# Editing a nanobody against an SDR family oxidoreductase

The target is an SDR family NAD(P)-dependent oxidoreductase from Alphaproteobacteria, possibly just one domain of it. The site centres on the end of a helix and the loop that follows, with a strand and a second helix nearby.

Target sequence: MSLFDLTGKVALLTGASKGMGLAMATALADHGATVVISARKQEALDTAAAGINARGKGTAYAVSCNVGDKDQLQALVDKTHALAGPIDIVIGNAGGQSLLRENLKNRR

Starting nanobody (VHH): QVQLVESGGGLVQPRGSLRLSCAASGFTSSIQAVSWYRQAPGKEREMVSTINIETGRTNYSDSVKGRFTISRDNAKNTVYLHMNSLKPEDTAVYYCNAVLRYDDPWGQGTQVTVSS

In silico complex, binder last:
């Protein structure tokens, strides 16, 4: 068993359609995590999620969100829970990280 | 598009049971997950339970764990909420919601009333 086995863990990553966010999402999924990746544009997210899923090591879902919009952040958290379950890991790569963390505290 | 219709609500005594149904129609193969929410008068809508349609994984809010069970019948495109040990605080309109790639349809709601 790997020390970094994330099987059964759920990660939510914002700003994750490219760059550092995508690299982190990919690494988490490669260790068995279910990742929900988010950014503003759905088509870029779909491409990123397909790339992660094609690796066959973890699972990725794509959910668009404007992290500066409180209602969209609430919907992102709700959809993550519906798709993947309670969130274990949160990685914010865009603005609105404070609002996202507050939303997650209120749902616990 | 996807349409959701809830049914099975009604009046029940405390400690009673009900089974709610959420029937999906339309392009149902696109549904990734189904959730039950509830809203009591003067309160915010809250999540009750979820099921991932692909994996069968279920989750429950703390207020209903051990009393409610979510399940699915893939052949009928229907998700059920089995509610046991009902309490007056479970009184609410219950809504189902589906997660799709481009749409989040909601049902119209079904009233559950728990009173002695």
């Amino acid at each position: 068993m790997s020390l970094f086995d994330l099987t059964g863990k759920v990660a939510l990553l914002t700003g994750a359609s490219k760059g550092m966010g995508l690299a982190m999402a990919t690494a988490l999924a490669d260790h068995g995590a279910t990742v929900v990746i988010s950014a503003r544009k759905q088509e870029a997210l779909d491409t990123a999620a397909a790339g992660i899923n094609a690796r066959g090591k973890g699972t990725a879902y794509a959910v668009s969100c404007n992290v500066g919009d409180k209602d969209q952040l609430q919907a992102l958290v709700d959809k993550t829970h519906a798709l993947a379950g309670p969130i274990d890991i949160v990685i914010g790569n865009a603005g609105g990280q404070s609002l996202l963390r507050e939303n997650l505290k209120n749902r616990r | 598009q996807v349409q959701l219709v809830e049914s099975g609500g009604g009046l029940v005594q405390p400690r009673g049971s009900l089974r709610l149904s959420c029937a999906a129609s339309g392009f149902t193969s696109s549904i990734q997950a189904v959730s039950w929410y509830r809203q009591a008068p003067g309160k915010e809508r809250e999540m009750v339970s979820t099921i991932n349609i692909e994996t069968g994984r279920t989750n429950y809010s703390d207020s209903v764990k051990g009393r409610f069970t979510i399940s699915r019948d893939n052949a009928k495109n229907t998700v059920y909420l089995h509610m046991n040990s009902l309490k007056p605080e479970d009184t609410a309109v219950y809504y189902c919601n589906a997660v799709l790639r481009y749409d989040d349809p909601w049902g119209q709601g079904t009233q559950v009333t728990v009173s002695s």

Numbering runs sequentially along each chain and follows no antibody scheme. All structures here, and every gain, loss or tie, are computational estimates rather than measurements.

Each variant is built on the baseline, the best design so far, and compared with it. The first baseline is the starting nanobody.

## R57H and R101M

With R57H in CDR2 and R101M in CDR3, the variant ranks far worse. In the baseline, the binder's Arg57 hydrogen-bonds to the backbone of target Ala84, and its Arg101 forms a salt bridge with target Asp46. Histidine has less reach and methionine has no charge, so both links may be lost, but the variant has no reliable pose in which to check.

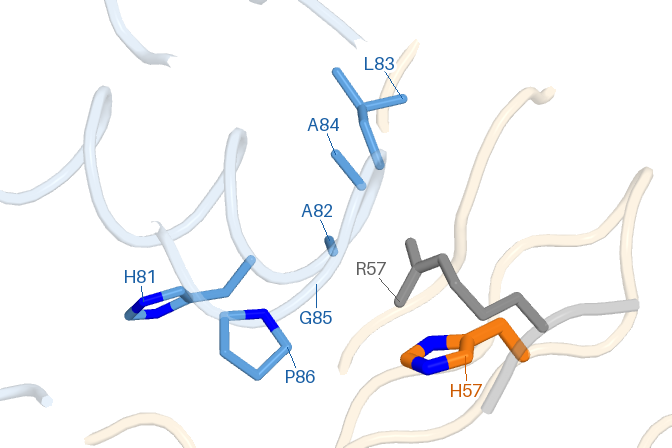
R57H beside target His81 to Pro86, with the old side chain in gray, the new one in orange and the target's residues in blue. Dashes in these pictures mark polar contacts in a single prediction; a bond that most other predictions lack is treated as absent in the text.

## Q32I and R57Q

Pairing Q32I in CDR1 with R57Q in CDR2 lowers predicted affinity. Ile32 rests on target Leu83, as Gln32 does. Gln57 only grazes target Ala84, Gly85 and Pro86, without arginine's backbone hydrogen bond. Binder Asn52 also loses its bond to target Tyr61, and binder Asn59 leaves target His81, suggesting a general loosening of CDR2.

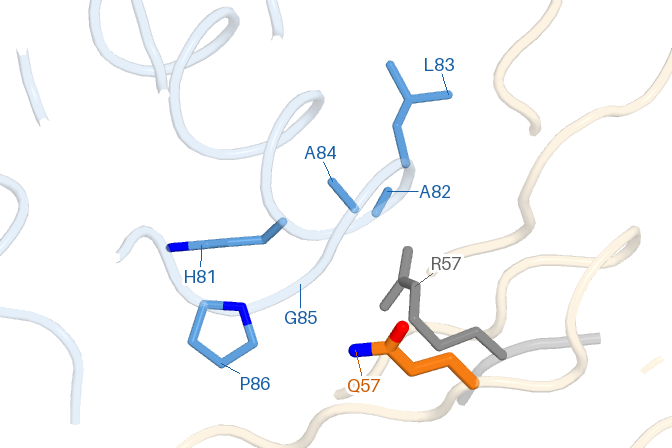
R57Q next to target Ala84, Gly85 and Pro86.

## N52Y and E54V

The CDR2 variant carrying N52Y and E54V underperforms badly in silico. Baseline Asn52 hydrogen-bonds to target Tyr61 and the backbone of target Leu83, while Glu54 hardly reaches that tyrosine. The variant cannot be placed with confidence. A bulky ring at position 52 probably cannot reproduce the small amide's bonds, although E54V may contribute.

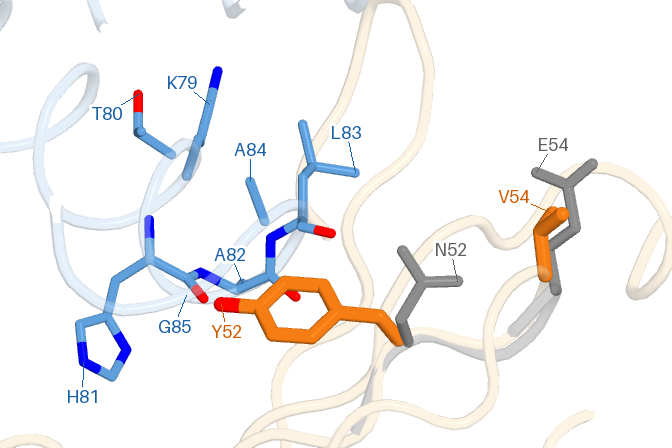
N52Y and E54V laid onto the baseline's pose, beside target Lys79 to Gly85.

## I51L and R101K

I51L in CDR2 and R101K in CDR3 give a variant that ranks higher. Position 51 only brushes target Ala82 with either side chain. Lys101 keeps the salt bridge to target Asp46 and also packs against it. Binder Tyr102 gains contact with target Gln42, while binder Asp104 loses its salt bridge to target Lys79. A closer fit of CDR3 against the second helix may explain the gain. Both edits enter the baseline.

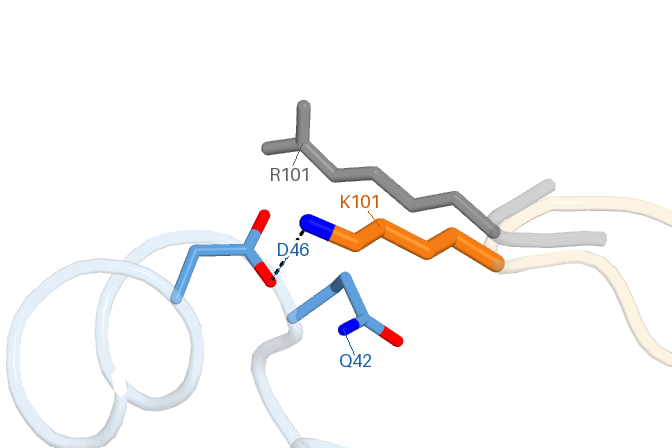
R101K with target Gln42 and Asp46.

## Y102F and D103L

With Y102F and D103L, both in CDR3, the design ranks lower. Phe102 still lies against target Gln42 but lacks the hydroxyl to hydrogen-bond with target Asp46. Position 103 goes from a marginal touch on target Lys79 to no lasting contact. Binder Asp104 regains its salt bridge to that lysine, while framework Arg45 loses one to target Asp78. The missing hydroxyl is a plausible cause, though it is not tested alone.

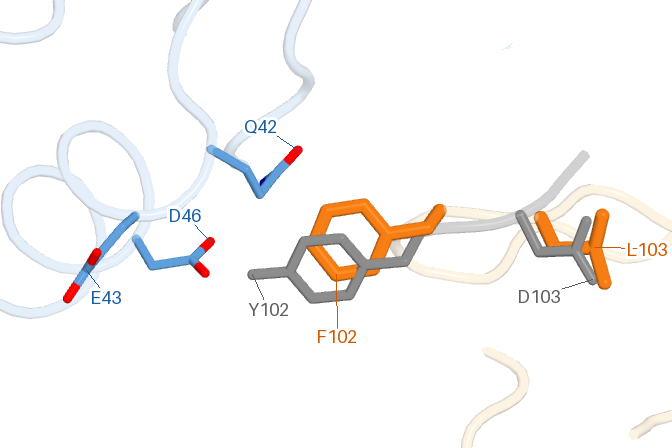
Y102F and D103L near target Gln42, Glu43 and Asp46.

## Q32R and Y102V

The variant combining Q32R in CDR1 and Y102V in CDR3 ranks worse. Arg32 keeps the contact with target Leu83 and reaches target Tyr61 as well. Val102, however, gives up tyrosine's contacts with target Gln42 and Asp46, and binder Lys101 stops packing on that aspartate. The losses along the second helix seem to outweigh the extra CDR1 contact.

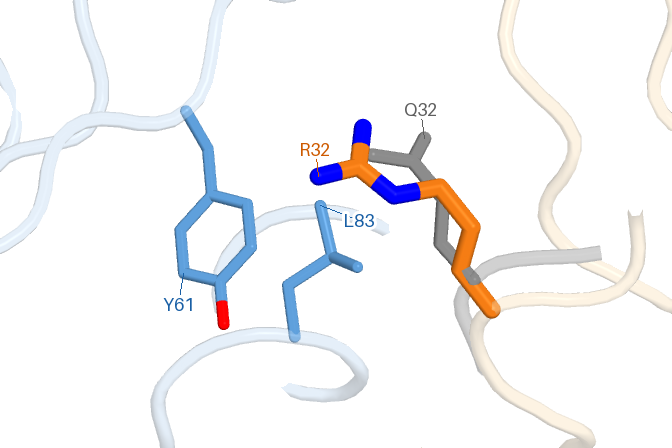
Q32R with target Tyr61 and Leu83.

## T50I and L51Y

T50I and L51Y in CDR2 leave the rank about unchanged. Thr50 packs against target Ala82, and Ile50 extends this to target His81, while Tyr51 makes no steady contact. Hydrogen bonds shift around them: binder Glu54 replaces Asn52 as the partner of target Tyr61, and binder Asn52 and Arg57 bond to the backbone of target Ala82. Framework Met47 loses its contact with target His81. Gains and losses appear to cancel, and neither edit is kept.

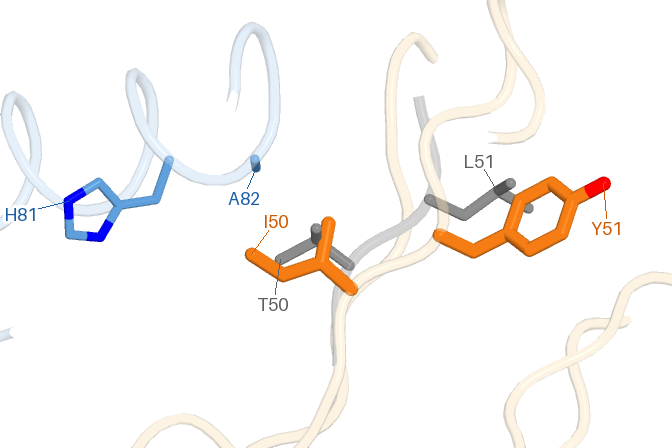
T50I and L51Y beside target His81 and Ala82.

## A33L and T55V

With A33L in CDR1 and T55V in CDR2, predicted affinity is far lower. Baseline Ala33 sits against target Ala82, whereas Thr55 only skims target Tyr61. No dependable pose emerges for the variant. Two alanines in contact leave little room, so leucine may push the helix away, but an effect of T55V cannot be excluded.

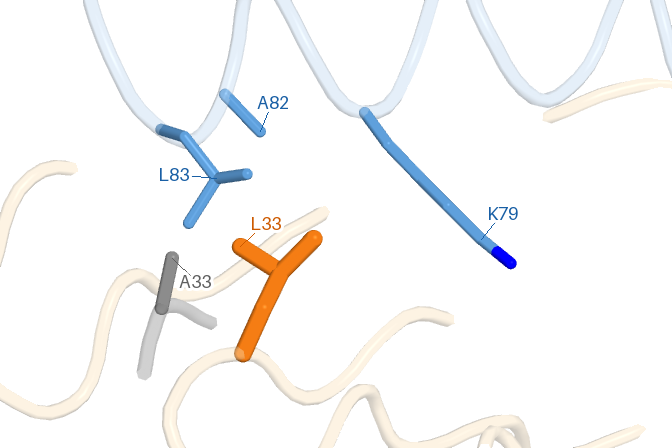
A33L with target Lys79, Ala82 and Leu83.

## T50S and N59Y

The CDR2 variant with T50S and N59Y ranks far better. Ser50 keeps threonine's contact with target Ala82 and adds a hydrogen bond to the backbone of target His81. Where Asn59 merely grazes target His81, Gly85 and Pro86, Tyr59 packs against them. A broad aromatic ring plausibly suits this surface of histidine, proline and exposed backbone.

The framework adjusts too: Tyr37 hydrogen-bonds to target Asp78 and Met47 packs against it, replacing the salt bridge from Arg45. Binder Asp104 pairs with target Lys79 again. Both edits are carried forward.

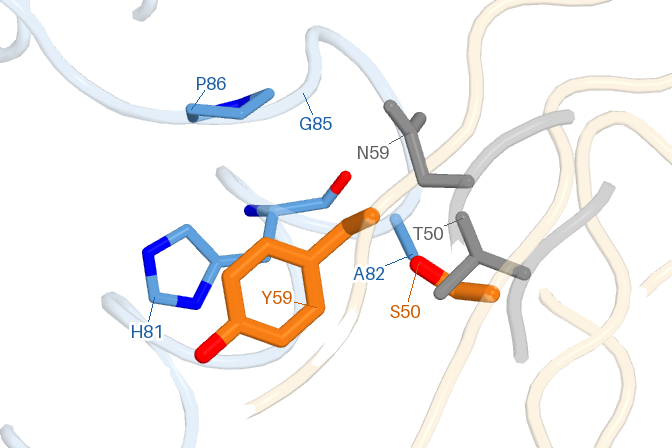
N59Y and T50S with target His81, Ala82, Gly85 and Pro86.

## A33V and Y102W

A33V in CDR1 together with Y102W in CDR3 ranks far lower. Val33 touches target Leu83 as well as Ala82, but binder Gln32 and Val99 lose their hold on that leucine, and binder Ser50 loses its backbone hydrogen bond. Trp102 lacks tyrosine's bond to target Asp46 and finds no steady replacement. Crowding at position 33 would fit the A33L result, though either edit could be costly.

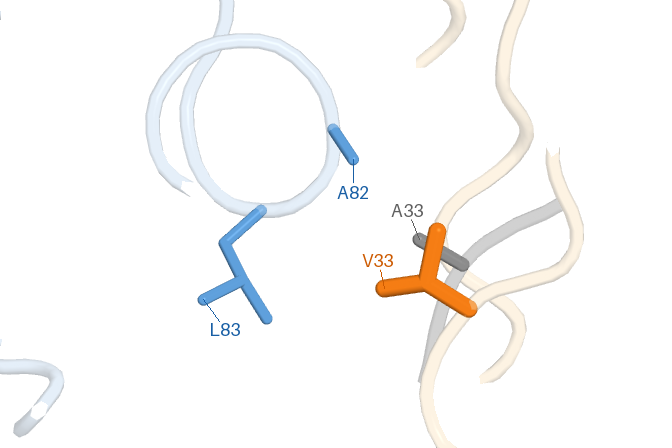
A33V beside target Ala82 and Leu83.

## S50F and R57M

Carrying S50F and R57M in CDR2, the variant underperforms by a wide margin in silico. In the baseline, Ser50 and Arg57 hydrogen-bond to the target backbone at His81 and Ala84 respectively. Neither new side chain can donate such a bond, and phenylalanine may be too large so near the helix. With no trustworthy pose, this remains an inference.

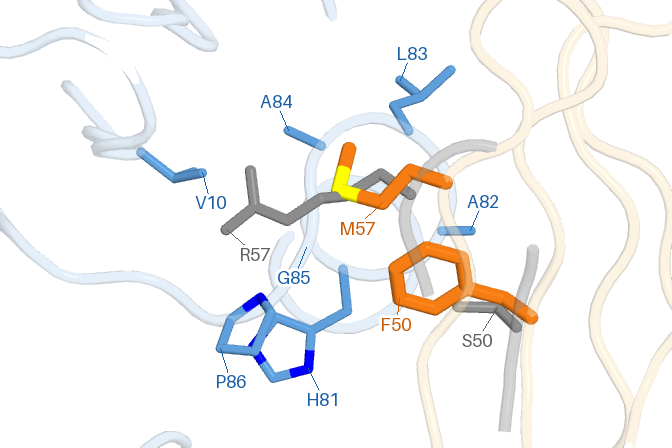
S50F and R57M with target Val10 and His81 to Pro86.

## L51I and D104Q

With L51I in CDR2 and D104Q in CDR3, the variant outperforms the baseline in silico. Position 51 returns to isoleucine and still scarcely meets target Ala82. Gln104 packs against target Lys79 in place of aspartate's salt bridge, and binder Val99 now packs there too. Binder Arg57 loses its bond to the backbone of target Ala84. Packing around the lysine may matter more than pairing its charge, but the contacts do not clearly explain the gain. Both edits join the baseline.

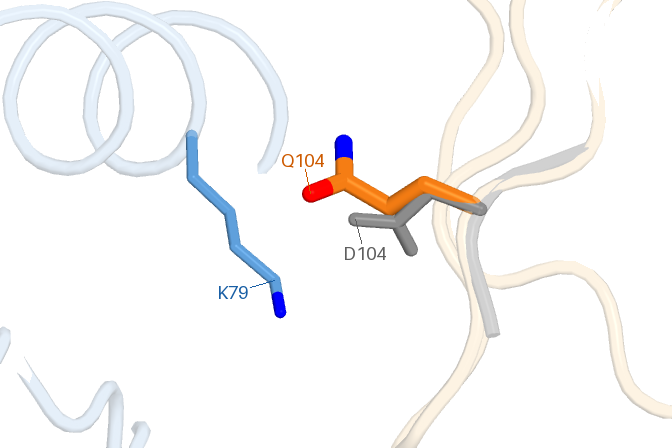
D104Q with target Lys79.

## Y59H and Y102K

Y59H in CDR2 and Y102K in CDR3 make predicted affinity much lower. His59 only brushes target His81 and Pro86, where tyrosine packs firmly, so a smaller ring seems insufficient. Lys102 loses the contacts with target Gln42 and Asp46, despite a charge that might suit the aspartate. Two separate patches weaken together, and their shares of the loss are unknown.

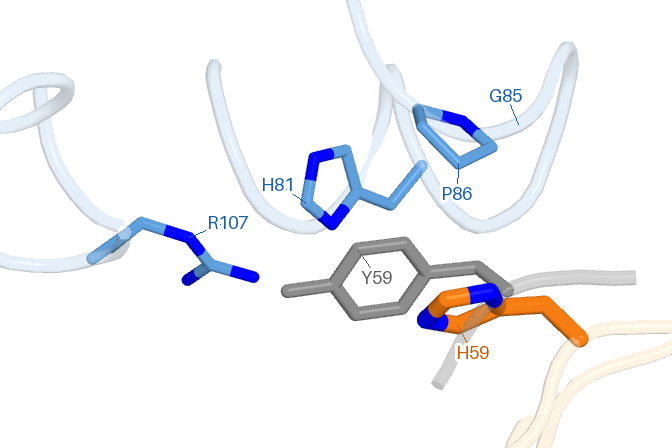
Y59H with target His81, Gly85, Pro86 and Arg107.

## S50G and V99I

The variant with S50G in CDR2 and V99I in CDR3 ranks about level with the baseline. Gly50 gives up serine's contacts with target His81 and Ala82. Ile99 covers target Lys79 and Leu83 as valine does, while binder Ala33 gains packing on target Leu83 and binder Tyr102 on target Asp46. Serine's hydrogen bond appears either dispensable or offset by these gains. The baseline stays as it is.

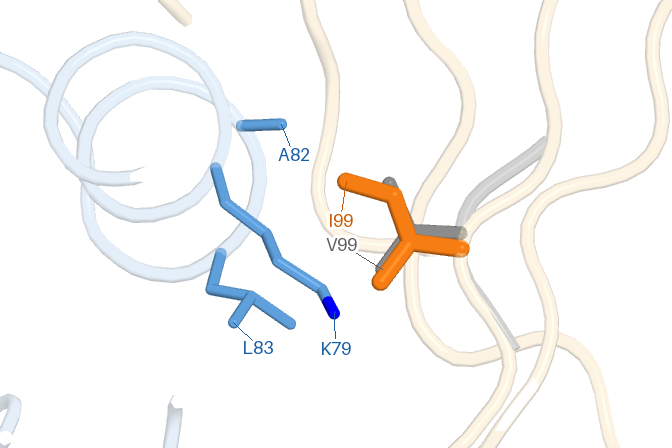
V99I with target Lys79, Ala82 and Leu83.

## S50T and Y59N

S50T and Y59N restore two starting CDR2 residues, and the variant ranks far worse. Thr50 still meets target Ala82 but makes no bond to the backbone of target His81. Asn59 retains only target Pro86 from tyrosine's patch. Framework Tyr37 and Met47 lose their respective hydrogen bond and packing with target Asp78, mirroring the earlier gain from the opposite edits.

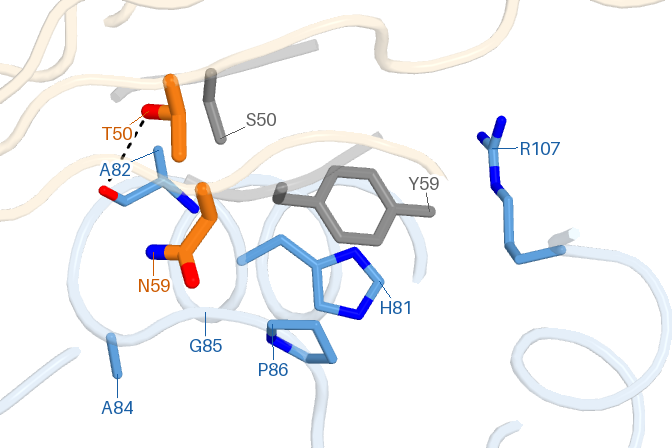
Y59N and S50T near target His81, Ala82, Gly85 and Pro86.

## S50R and N52V

With S50R and N52V in CDR2, the design ranks much lower. The modelling settles on no convincing pose. Arginine probably overfills the space that Ser50 occupies beside target His81 and Ala82, and valine's side chain cannot make Asn52's hydrogen bonds to target Tyr61 and Leu83. Either change could account for the drop.

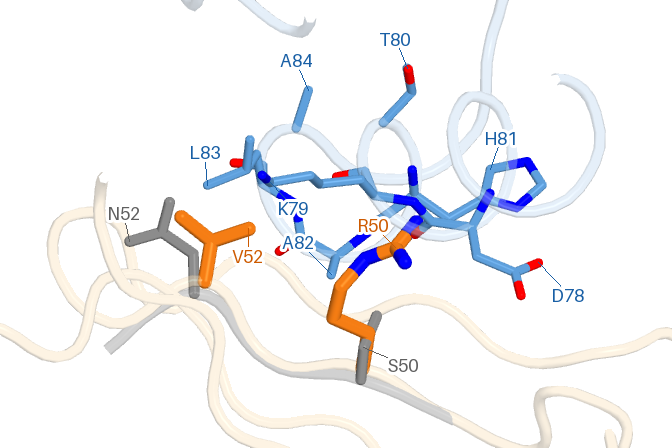
S50R and N52V laid onto the baseline's pose, beside target Asp78 to Ala84.

## Y59N and Q104R

Combining Y59N in CDR2 with Q104R in CDR3 gives far lower predicted affinity. Asn59 holds target His81 but loses target Gly85 and Pro86. Arg104 keeps the contact with target Lys79 and adds a salt bridge to target Asp78, from which framework Tyr37 and Met47 withdraw. Ser50 is retained here, so the loss of Tyr59 is the likeliest cause: all three variants that remove it rank far worse, whatever the accompanying edit.

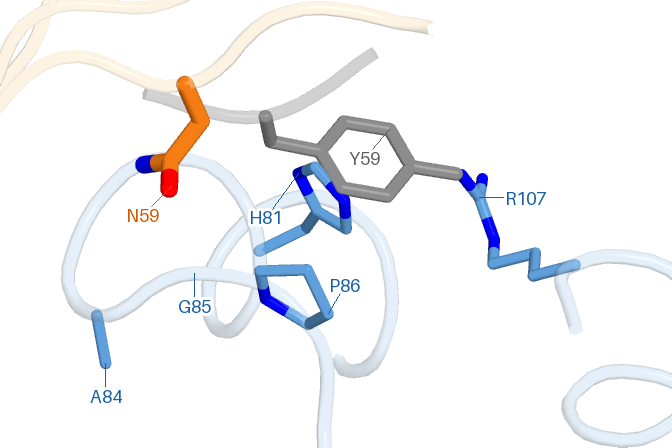
Y59N near target His81, Gly85 and Pro86.

## The resulting design: T50S, N59Y, R101K and D104Q

The best design overall is the baseline reached with L51I and D104Q. It differs from the start by T50S, N59Y, R101K and D104Q, ranks far better than the start, and has a confidently predicted interface.

Final sequence: QVQLVESGGGLVQPRGSLRLSCAASGFTSSIQAVSWYRQAPGKEREMVSSINIETGRTYYSDSVKGRFTISRDNAKNTVYLHMNSLKPEDTAVYYCNAVLKYDQPWGQGTQVTVSS

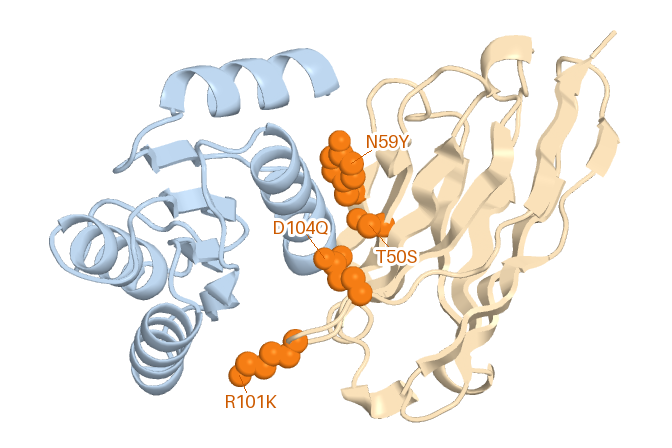
The whole final complex, with the target in pale blue, the binder in pale orange and the side chains that differ from the start as orange spheres.

## What this target wants from a binder

The predictions favor a close fit along the target helix from Asp78 to Ala84 and over the loop beyond. Because edits come in pairs, preferences at single positions are inferred.

The clearest preference is for tyrosine at binder position 59, covering target His81, Gly85 and Pro86. Facing target Ala82, the predictions favor alanine at binder position 33 and a small residue at 50, where serine and glycine both fit and isoleucine is tolerated in an earlier baseline. Binder Asn52 supplies hydrogen bonds to target Tyr61 and the Leu83 backbone, while binder Tyr102 offers a ring to target Gln42 and a hydroxyl to target Asp46.

Around this core, framework Tyr37 and Met47 meet target Asp78, and valine or isoleucine at binder position 99 covers target Lys79 and Leu83. Binder Lys101 and Gln104 each arrive in an improved variant, though only Gln104 is among the final steady contacts.

The predictions disfavor enlarging binder Ala33, putting phenylalanine or arginine at 50, and replacing Asn52, Tyr59 or Tyr102. Variants replacing binder Arg57 also rank lower, although its backbone bond is absent from the final model. Added salt bridges do not rescue variants that give up either of those tyrosines.